# Designing an antibody Fv against ribosomal protein bL12

The target is the bacterial large ribosomal subunit protein bL12: MSKEDILEAIASMSVMEVVELIEAMEEKFGVTAAAAVAAAPAAGGDAGAAAEEQTEFDLVLTSFGEKKVAVIKAVRGMTGQGLKEAKESVESAPTTLKEGLSKDEAEELKKQLEEAGATVEVK

The starting antibody Fv is: VH: QVQLVQSGAEVKKPGASVKVSCKASGYTFTSEDIHWVRQAPGQGLEWMGYILAPDGNAKYNEKFRGKATMTSDTSASTAYMELSSLRSDDTAVYYCARDGDDDFALGYWGQGTTVTVSS VL: DIVMTQSPSTLSASVGDRVTITCKASQDVDNDLAWYQQKPGKAPKLLISDASKLQSGVPSRFSGSGSGTEFTLTISSLQPDDFATYFCQQIEYLPETFGQGTKLEIK

A model of the two together, with the target as the first chain:
């Protein structure tokens, strides 16, 4: 039984049947599906294409460049950390500032950091 | 020259809300945080939080969470702070302030907005 | 929250005096300490950042020193314009916190 056969069967189920299936899975595997249910709506749509396309991105500060104070201000603003933590992050470049961002979020934050004088990668 | 110009004095009754504005000029509004600081009559200074325009990523002193809401309007180069469910002990002068050019201290201050809450 | 304790709360002095105001932090704030001057009815004015960095346009009779938990603001020769209230502020940790102020009065 392929993964695609299972997905097609679930897609043909009513909402109540899906709820019953989740309850059965919880009993069988000794787990709670609350976190899995939250993740499942995010994976909706074209599952095969989504599995091959990157949907979560990491924001990596590679260098603070020539304007260290401006970069620290930007990092503090985007992370909400205190000054100590923001200074430590910037001074430890290359470092990952945020993980699991959407493409649009990562590009916007990259733009803000580059405007402050940093070199940034979205991975 | 960097300037922060705040809205005028307000007199409110308990239970009302008030929205203080802080119009910035002389720099790129989206490049610097705006902080809010309160000073009750005859008292010292209390840091309330800050906001980075335009993304609205505000950080609050926990003492004011639920009392204060900080927002901004980048098209008007203006930061706002709304105080809800006003009480008499919310009577104070409220300042907006911006970081200095090359440091994290508050180098630029608005003139202050007096909010008076009385029945 | 980090408590910033200023001393003295009130200081009386004469023009020409050398005065020192101290600020003690409840934990190490490195050099992330600022000093402000405030006159009645006015917004605070930044004098010193980073514990010792004198701001542009501030007279050289003002100086700051210290790091970690103990800091001082010194006015080497008091002028009439210097009678005001002074506040320290730590900015290392959230929430940022101010000292309770030192009122400098004419003797």
């Amino acid at each position: 039984m392929s993964k695609e056969d299972i997905l097609e069967a679930i897609a043909s189920m009513s909402v109540m049947e899906v709820v019953e299936l989740i309850e059965a899975m919880e009993e069988k595997f000794g787990v709670t599906a609350a976190a899995a249910v939250a993740a499942a709506p995010a994976a909706g749509g074209d599952a095969g294409a989504a599995a091959e396309e990157q949907t979560e991105f990491d924001l990596v500060l590679t260098s603070f460049g020539e304007k260290k104070v401006a970069v620290i201000k930007a990092v503090r603003g985007m992370t909400g950390q205190g000054l100590k933590e923001a200074k430590e992050s910037v001074e430890s470049a290359p470092t990952t500032l945020k993980e699991g961002l959407s493409k649009d979020e990562a590009e916007e934050l990259k733009k803000q950091l580059e405007e402050a004088g940093a070199t940034v990668e979205v991975k | 020259q960097v300037q922060l110009v705040q809205s005028g004095a307000e007199v409110k009754k308990p239970g009302a809300s008030v929205k203080v504005s802080c119009k910035a000029s002389g720099y790129t509004f989206t490049s610097e945080d705006i902080h809010w600081v309160r000073q009750a009559p005859g008292q010292g200074l209390e840091w309330m939080g800050y906001i980075l325009a335009p993304d609205g990523n505000a950080k609050y002193n926990e003492k004011f969470r639920g009392k204060a809401t900080m927002t901004s309007d980048t098209s008007a180069s203006t930061a706002y702070m709304e105080l809800s469910s006003l009480r008499s002990d919310d009577t104070a002068v409220y300042y907006c302030a911006r970081d200095g050019d090359d440091d994290f201290a508050l180098g630029y201050w608005g003139q202050g907005t007096t909010v008076t809450v009385s029945s | 929250d980090i408590v910033m304790t200023q001393s003295p709360s009130t200081l009386s002095a004469s023009v020409g005096d050398r005065v020192t105001i101290t600020c003690k932090a409840s934990q190490d704030v490195d050099n992330d300490l600022a000093w402000y001057q405030q006159k009645p009815g006015k917004a605070p004015k930044l004098l010193i950042s980073d514990a010792s960095k004198l701001q542009s346009g501030v007279p050289s009779r003002f100086s700051g020193s210290g790091s970690g938990t103990e800091f001082t603001l010194t006015i080497s020769s008091l002028q009439p314009d210097d009678f005001a209230t002074y506040f320290c502020q730590q900015i290392e940790y959230l929430p940022e916190t101010f000292g309770q102020g030192t009122k400098l009065e004419i003797k």

The site on bL12 comprises helical residues on either side of a short loop, G80 to G82. It offers four positive side chains (K73, R76, K84 and K87) and three hydrophobic ones (V69, I72 and L83). All structures and outcomes here are a model's predictions, untested by experiment.

Each candidate is one substitution in the template, the best design so far. Antibody residues are marked heavy-chain or light-chain and numbered sequentially along each chain; unmarked residues belong to the target.

1. Problem: Heavy-chain N57, in CDR-H2, hydrogen-bonds to the backbone of target G77. What does heavy-chain N57→Y do? Solution: It is predicted to be deleterious, and the template stays. The candidate has no reliable pose, so any reason is tentative, but a bulky ring may be unable to replace the small amide.

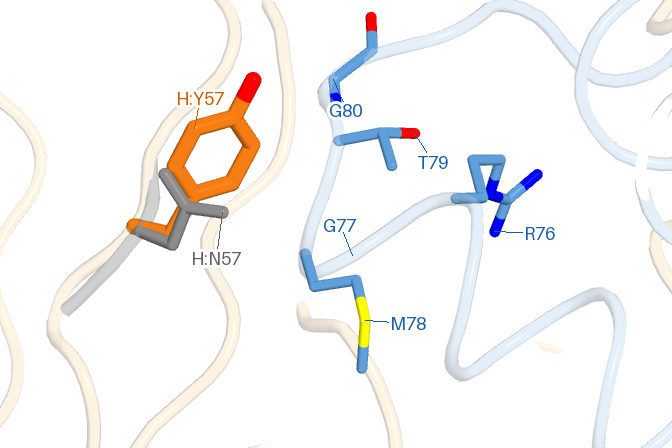
Heavy-chain N57→Y beside target R76 to G80, with the old side chain gray, the new one orange and the target's residues blue. The close-ups each come from a single predicted structure, whose polar contacts are dashed; only those that persist from model to model count as bonds in the text.

2. Problem: Heavy-chain G100, in CDR-H3, hydrogen-bonds to target K73 through its backbone. How does heavy-chain G100→W fare? Solution: The prediction is damaging, so glycine remains. The candidate cannot be placed with confidence; perhaps the loop needs glycine's small size or flexibility.

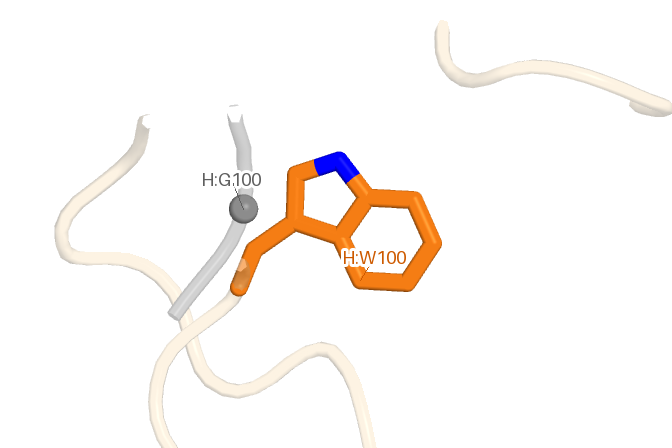
Heavy-chain G100→W, with no target residue near enough to draw.

3. Problem: Heavy-chain E32, in CDR-H1, forms a salt bridge with target K73. What follows from shortening it with heavy-chain E32→D? Solution: The substitution is predicted to be neutral and is not kept. Aspartate makes the same bridge, suggesting that charge matters more than length here.

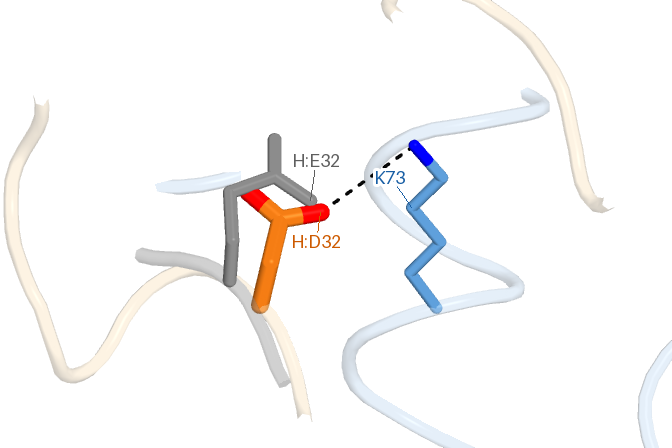
Heavy-chain E32→D with target K73.

4. Problem: Heavy-chain D99, in CDR-H3, lies against target K73 and pairs with R76. What happens with heavy-chain D99→Y? Solution: Tyrosine is predicted to be deleterious and is dropped. No dependable pose emerges, though trading an acid for a large neutral ring beside two positive charges is a plausible cost.

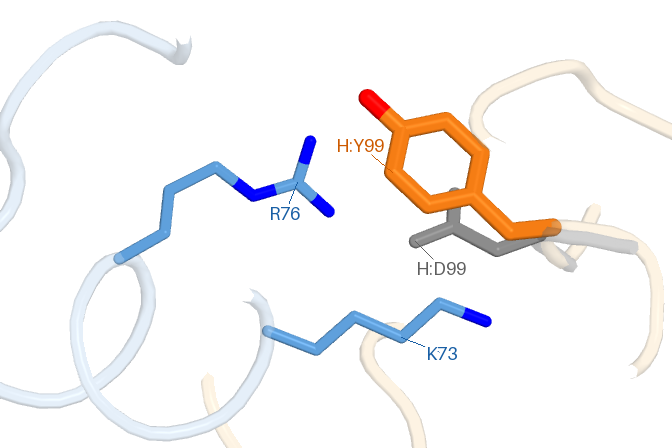
Heavy-chain D99→Y laid onto the earlier design's pose, with target K73 and R76.

5. Problem: Light-chain E92, in CDR-L3, rests against target K84, and their backbones share a hydrogen bond. What comes of light-chain E92→S? Solution: It is predicted to be strongly beneficial and becomes the template. Serine's backbone bonds to those of both L83 and K84. Elsewhere, heavy-chain F104 gains contact with K87, and light-chain D30 forms a salt bridge with K84. The smaller side chain probably lets the loop settle closer.

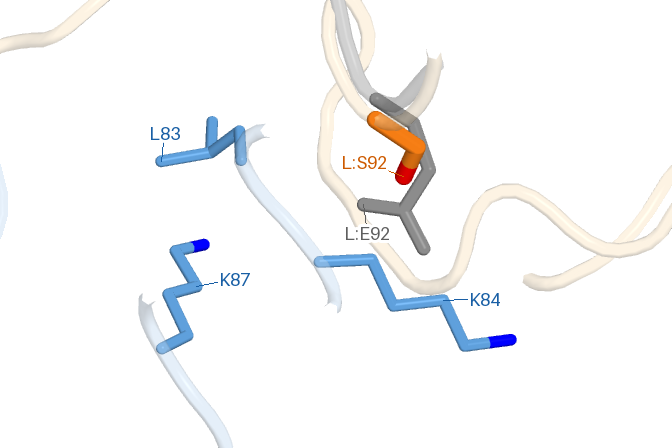
Light-chain E92→S with target L83, K84 and K87.

6. Problem: Heavy-chain P54, in CDR-H2, has no consistent contact with the target. Does heavy-chain P54→A matter? Solution: The change is predicted to be tolerated, without gain, so proline stays. Alanine makes no lasting contact either, and the loop apparently does not depend on proline's rigidity.

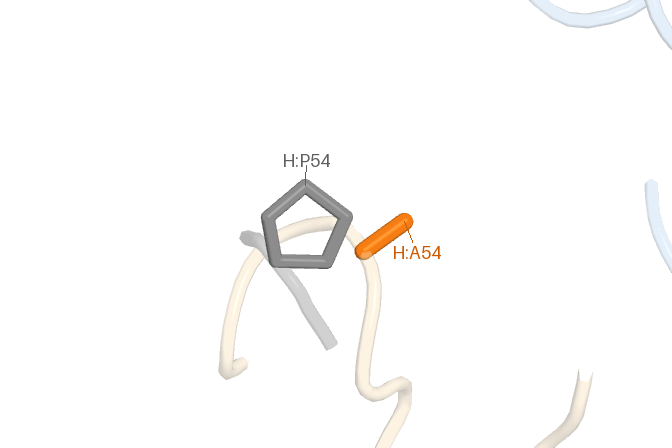
Heavy-chain P54→A, with no target residue close enough to show.

7. Problem: Heavy-chain D99 touches target K73 and forms a salt bridge with R76. What does the longer acid of heavy-chain D99→E do? Solution: This candidate is predicted to be advantageous and takes over as the template. Glutamate still lies against K73 and now bridges to both K73 and R76, likely because the extra methylene positions its charge better.

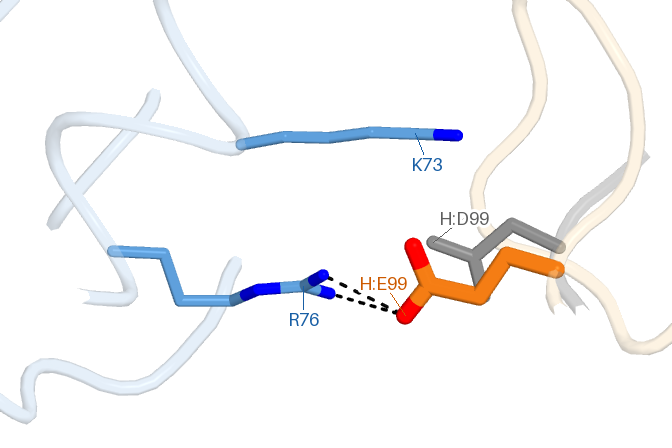
Heavy-chain D99→E with target K73 and R76.

8. Problem: Light-chain D32, in CDR-L1, sits against target L83 and pairs with K87. How does the same lengthening, light-chain D32→E, play out? Solution: Here it is predicted to be deleterious, and aspartate is retained. Both contacts persist, and heavy-chain K59 gains a hydrogen bond to the G80 backbone, but heavy-chain F104 loses touch with K87. The extra length may disturb the packing around that lysine.

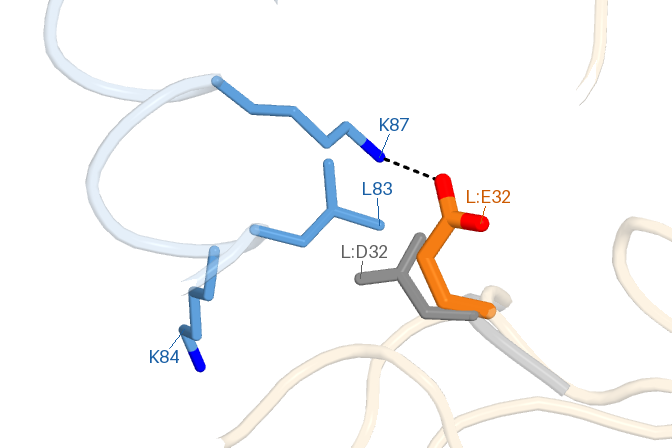
Light-chain D32→E with target L83, K84 and K87.

9. Problem: Heavy-chain D55, in CDR-H2, makes no stable target contact. What if heavy-chain D55→N removes its charge? Solution: The predicted effect is neutral, leaving the template unchanged. Asparagine does not engage the target either, so this charge seems to contribute little.

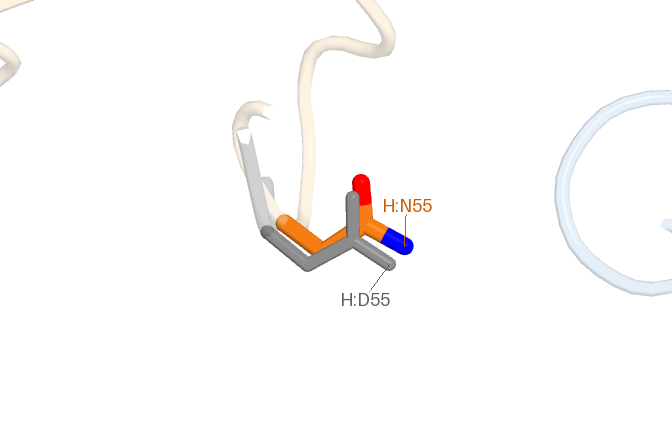
Heavy-chain D55→N, with no target residue within drawing range.

10. Problem: Heavy-chain E99 lies against target K73 and bridges to both K73 and R76. What does the similarly sized amide of heavy-chain E99→Q bring? Solution: It is predicted to be damaging, so glutamate stays. Glutamine still touches K73 and hydrogen-bonds to R76, but both salt bridges are gone. Shape alone appears insufficient without the negative charge.

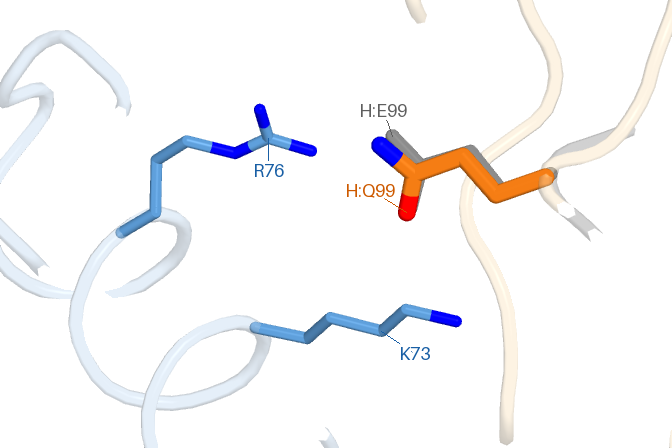
Heavy-chain E99→Q with target K73 and R76.

11. Problem: Heavy-chain D102, in CDR-H3, only grazes target V69. What is the effect of heavy-chain D102→N? Solution: The candidate is predicted to be neutral and is set aside. Asparagine sits more fully against V69, but that contact seems to add little.

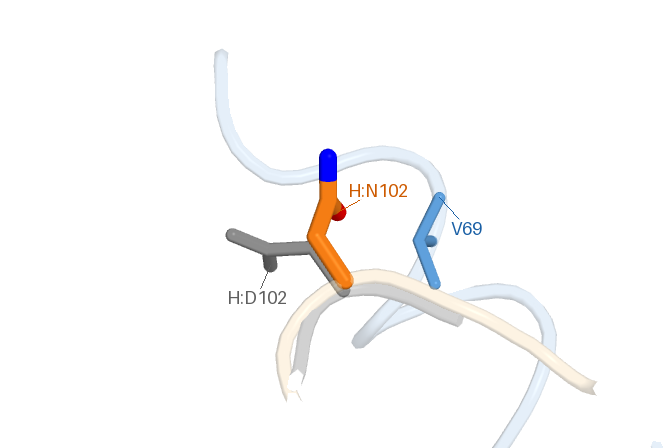
Heavy-chain D102→N with target V69.

12. Problem: Heavy-chain D102→F puts a hydrophobic ring in place of that same aspartate, which just brushes target V69. How does it compare? Solution: Phenylalanine is predicted to be tolerated, with no advantage, and the template stands. It too scarcely reaches V69, suggesting a permissive position on the rim of the interface.

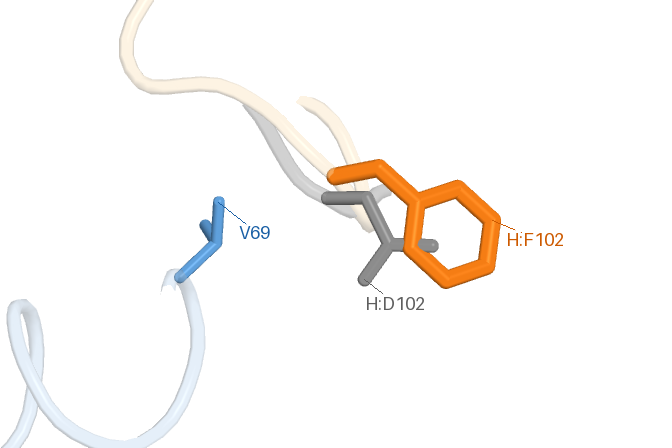
Heavy-chain D102→F with target V69.

13. Problem: Heavy-chain D33, in CDR-H1, forms a salt bridge with target R76. What happens when heavy-chain D33→L makes it hydrophobic? Solution: The substitution is predicted to be beneficial and joins the template. Leucine only skims K73, R76 and G77, but light-chain E96 now pairs with R76, and heavy-chain Y50 hydrogen-bonds to the Q81 backbone. The gain is probably indirect, with leucine allowing an arrangement in which the arginine finds another acid.

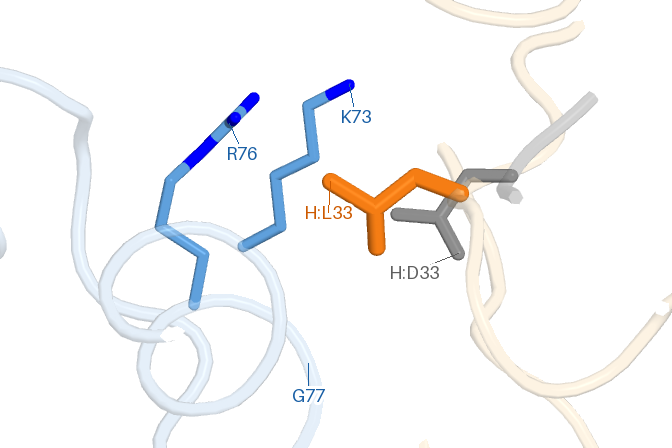
Heavy-chain D33→L with target K73, R76 and G77.

14. Problem: Heavy-chain L33 lightly touches target K73, R76 and G77. Does its isomer, through heavy-chain L33→I, behave any differently? Solution: Isoleucine is predicted to be deleterious, so leucine remains. The new side chain grazes only R76, and the bonds just gained by light-chain E96 and heavy-chain Y50 disappear. Removing the acid is apparently not enough; branching next to the backbone may obstruct the arrangement that leucine permits.

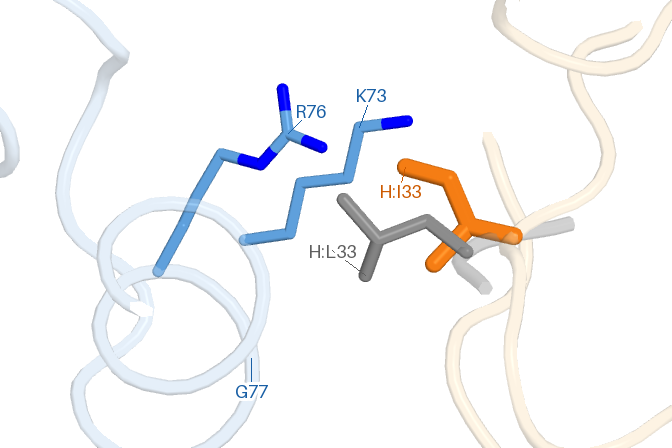
Heavy-chain L33→I with target K73, R76 and G77.

15. Problem: Heavy-chain F104, in CDR-H3, nestles among target V69, I72, K73, L83 and K87. What does the added hydroxyl of heavy-chain F104→Y do? Solution: A neutral result is predicted, and phenylalanine is kept. Tyrosine contacts the same residues, so the shared aromatic ring likely does the work.

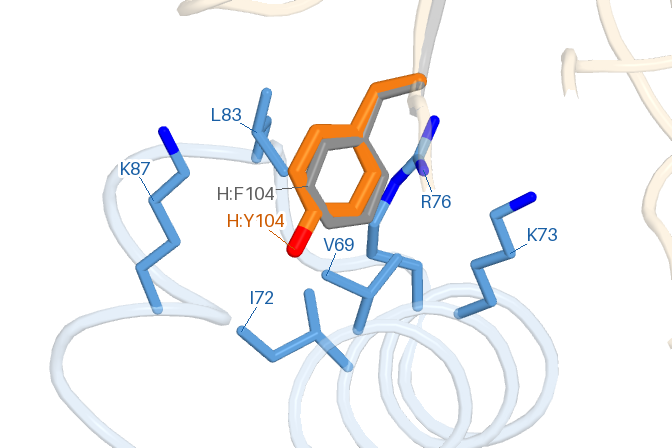
Heavy-chain F104→Y, the old binder laid onto the new pose, with target V69, I72, K73, R76, L83 and K87.

16. Problem: Heavy-chain E32 now rests against target K73 as well as pairing with it. What follows from reversing its charge with heavy-chain E32→R? Solution: This is predicted to be severely damaging and is discarded. Arginine puts a positive charge near K73, the pose shifts, and heavy-chain L52 loses contact with G77. Repulsion is the likely cause, consistent with either acid serving here.

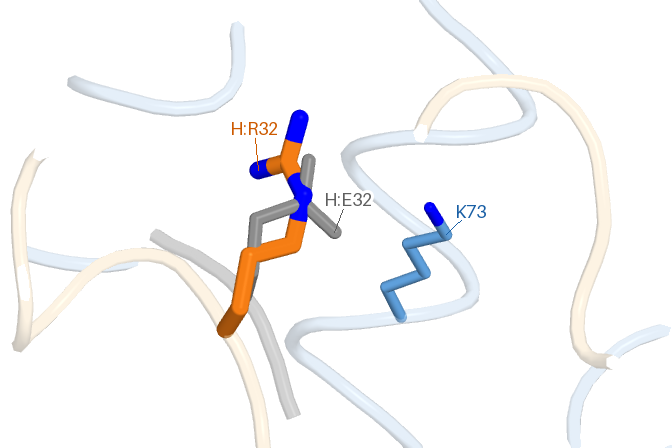
Heavy-chain E32→R with target K73.

17. Problem: In the current template, heavy-chain E99 lies against target K73 and bridges to R76. How does the hydrophobic heavy-chain E99→I fare? Solution: It is predicted to be strongly deleterious, and the template holds. Isoleucine touches K73 but cannot pair with R76. A backbone hydrogen bond to K73 passes from heavy-chain D103 to heavy-chain D101, and heavy-chain F104 loses K87. Lost charge and a disturbed loop probably add up.

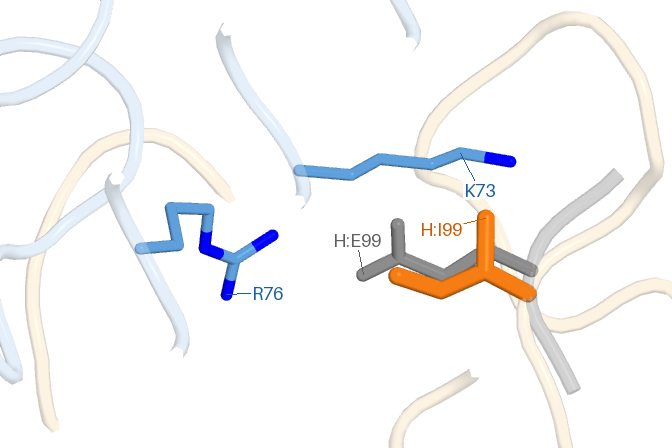
Heavy-chain E99→I with target K73 and R76.

The best design carries light-chain E92→S, heavy-chain D99→E and heavy-chain D33→L. Together they are predicted to be strongly advantageous over the start, with a confidently modelled interface.

Its sequence is: VH: QVQLVQSGAEVKKPGASVKVSCKASGYTFTSELIHWVRQAPGQGLEWMGYILAPDGNAKYNEKFRGKATMTSDTSASTAYMELSSLRSDDTAVYYCAREGDDDFALGYWGQGTTVTVSS VL: DIVMTQSPSTLSASVGDRVTITCKASQDVDNDLAWYQQKPGKAPKLLISDASKLQSGVPSRFSGSGSGTEFTLTISSLQPDDFATYFCQQISYLPETFGQGTKLEIK

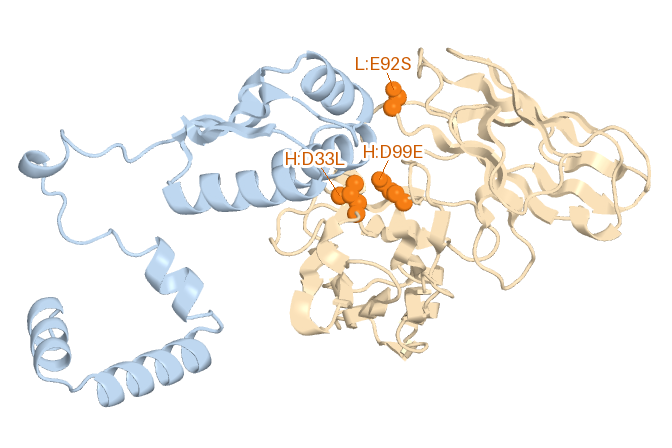
The whole final complex, with the target pale blue, the binder pale orange and the side chains that differ from the start as orange spheres.

The predictions favor a binder that meets bL12's positive side chains with well-placed acids. Target K73 takes either acid at heavy-chain 32, plus backbone hydrogen bonds from heavy-chain G100 and heavy-chain D103. R76 pairs with light-chain E96 and heavy-chain 99, where glutamate is the best residue tried. K84 pairs with light-chain D30, and K87 with light-chain 32, where the shorter aspartate is preferred.

They also favor an aromatic ring at heavy-chain 104 over the hydrophobic patch, a small serine at light-chain 92 whose backbone meets those of L83 and K84, and leucine at heavy-chain 33. Heavy-chain positions 54, 55 and 102 appear permissive. The changes to avoid are a positive charge at heavy-chain 32, an uncharged residue at heavy-chain 99, isoleucine at heavy-chain 33, and bulky rings at heavy-chain 57 or 100.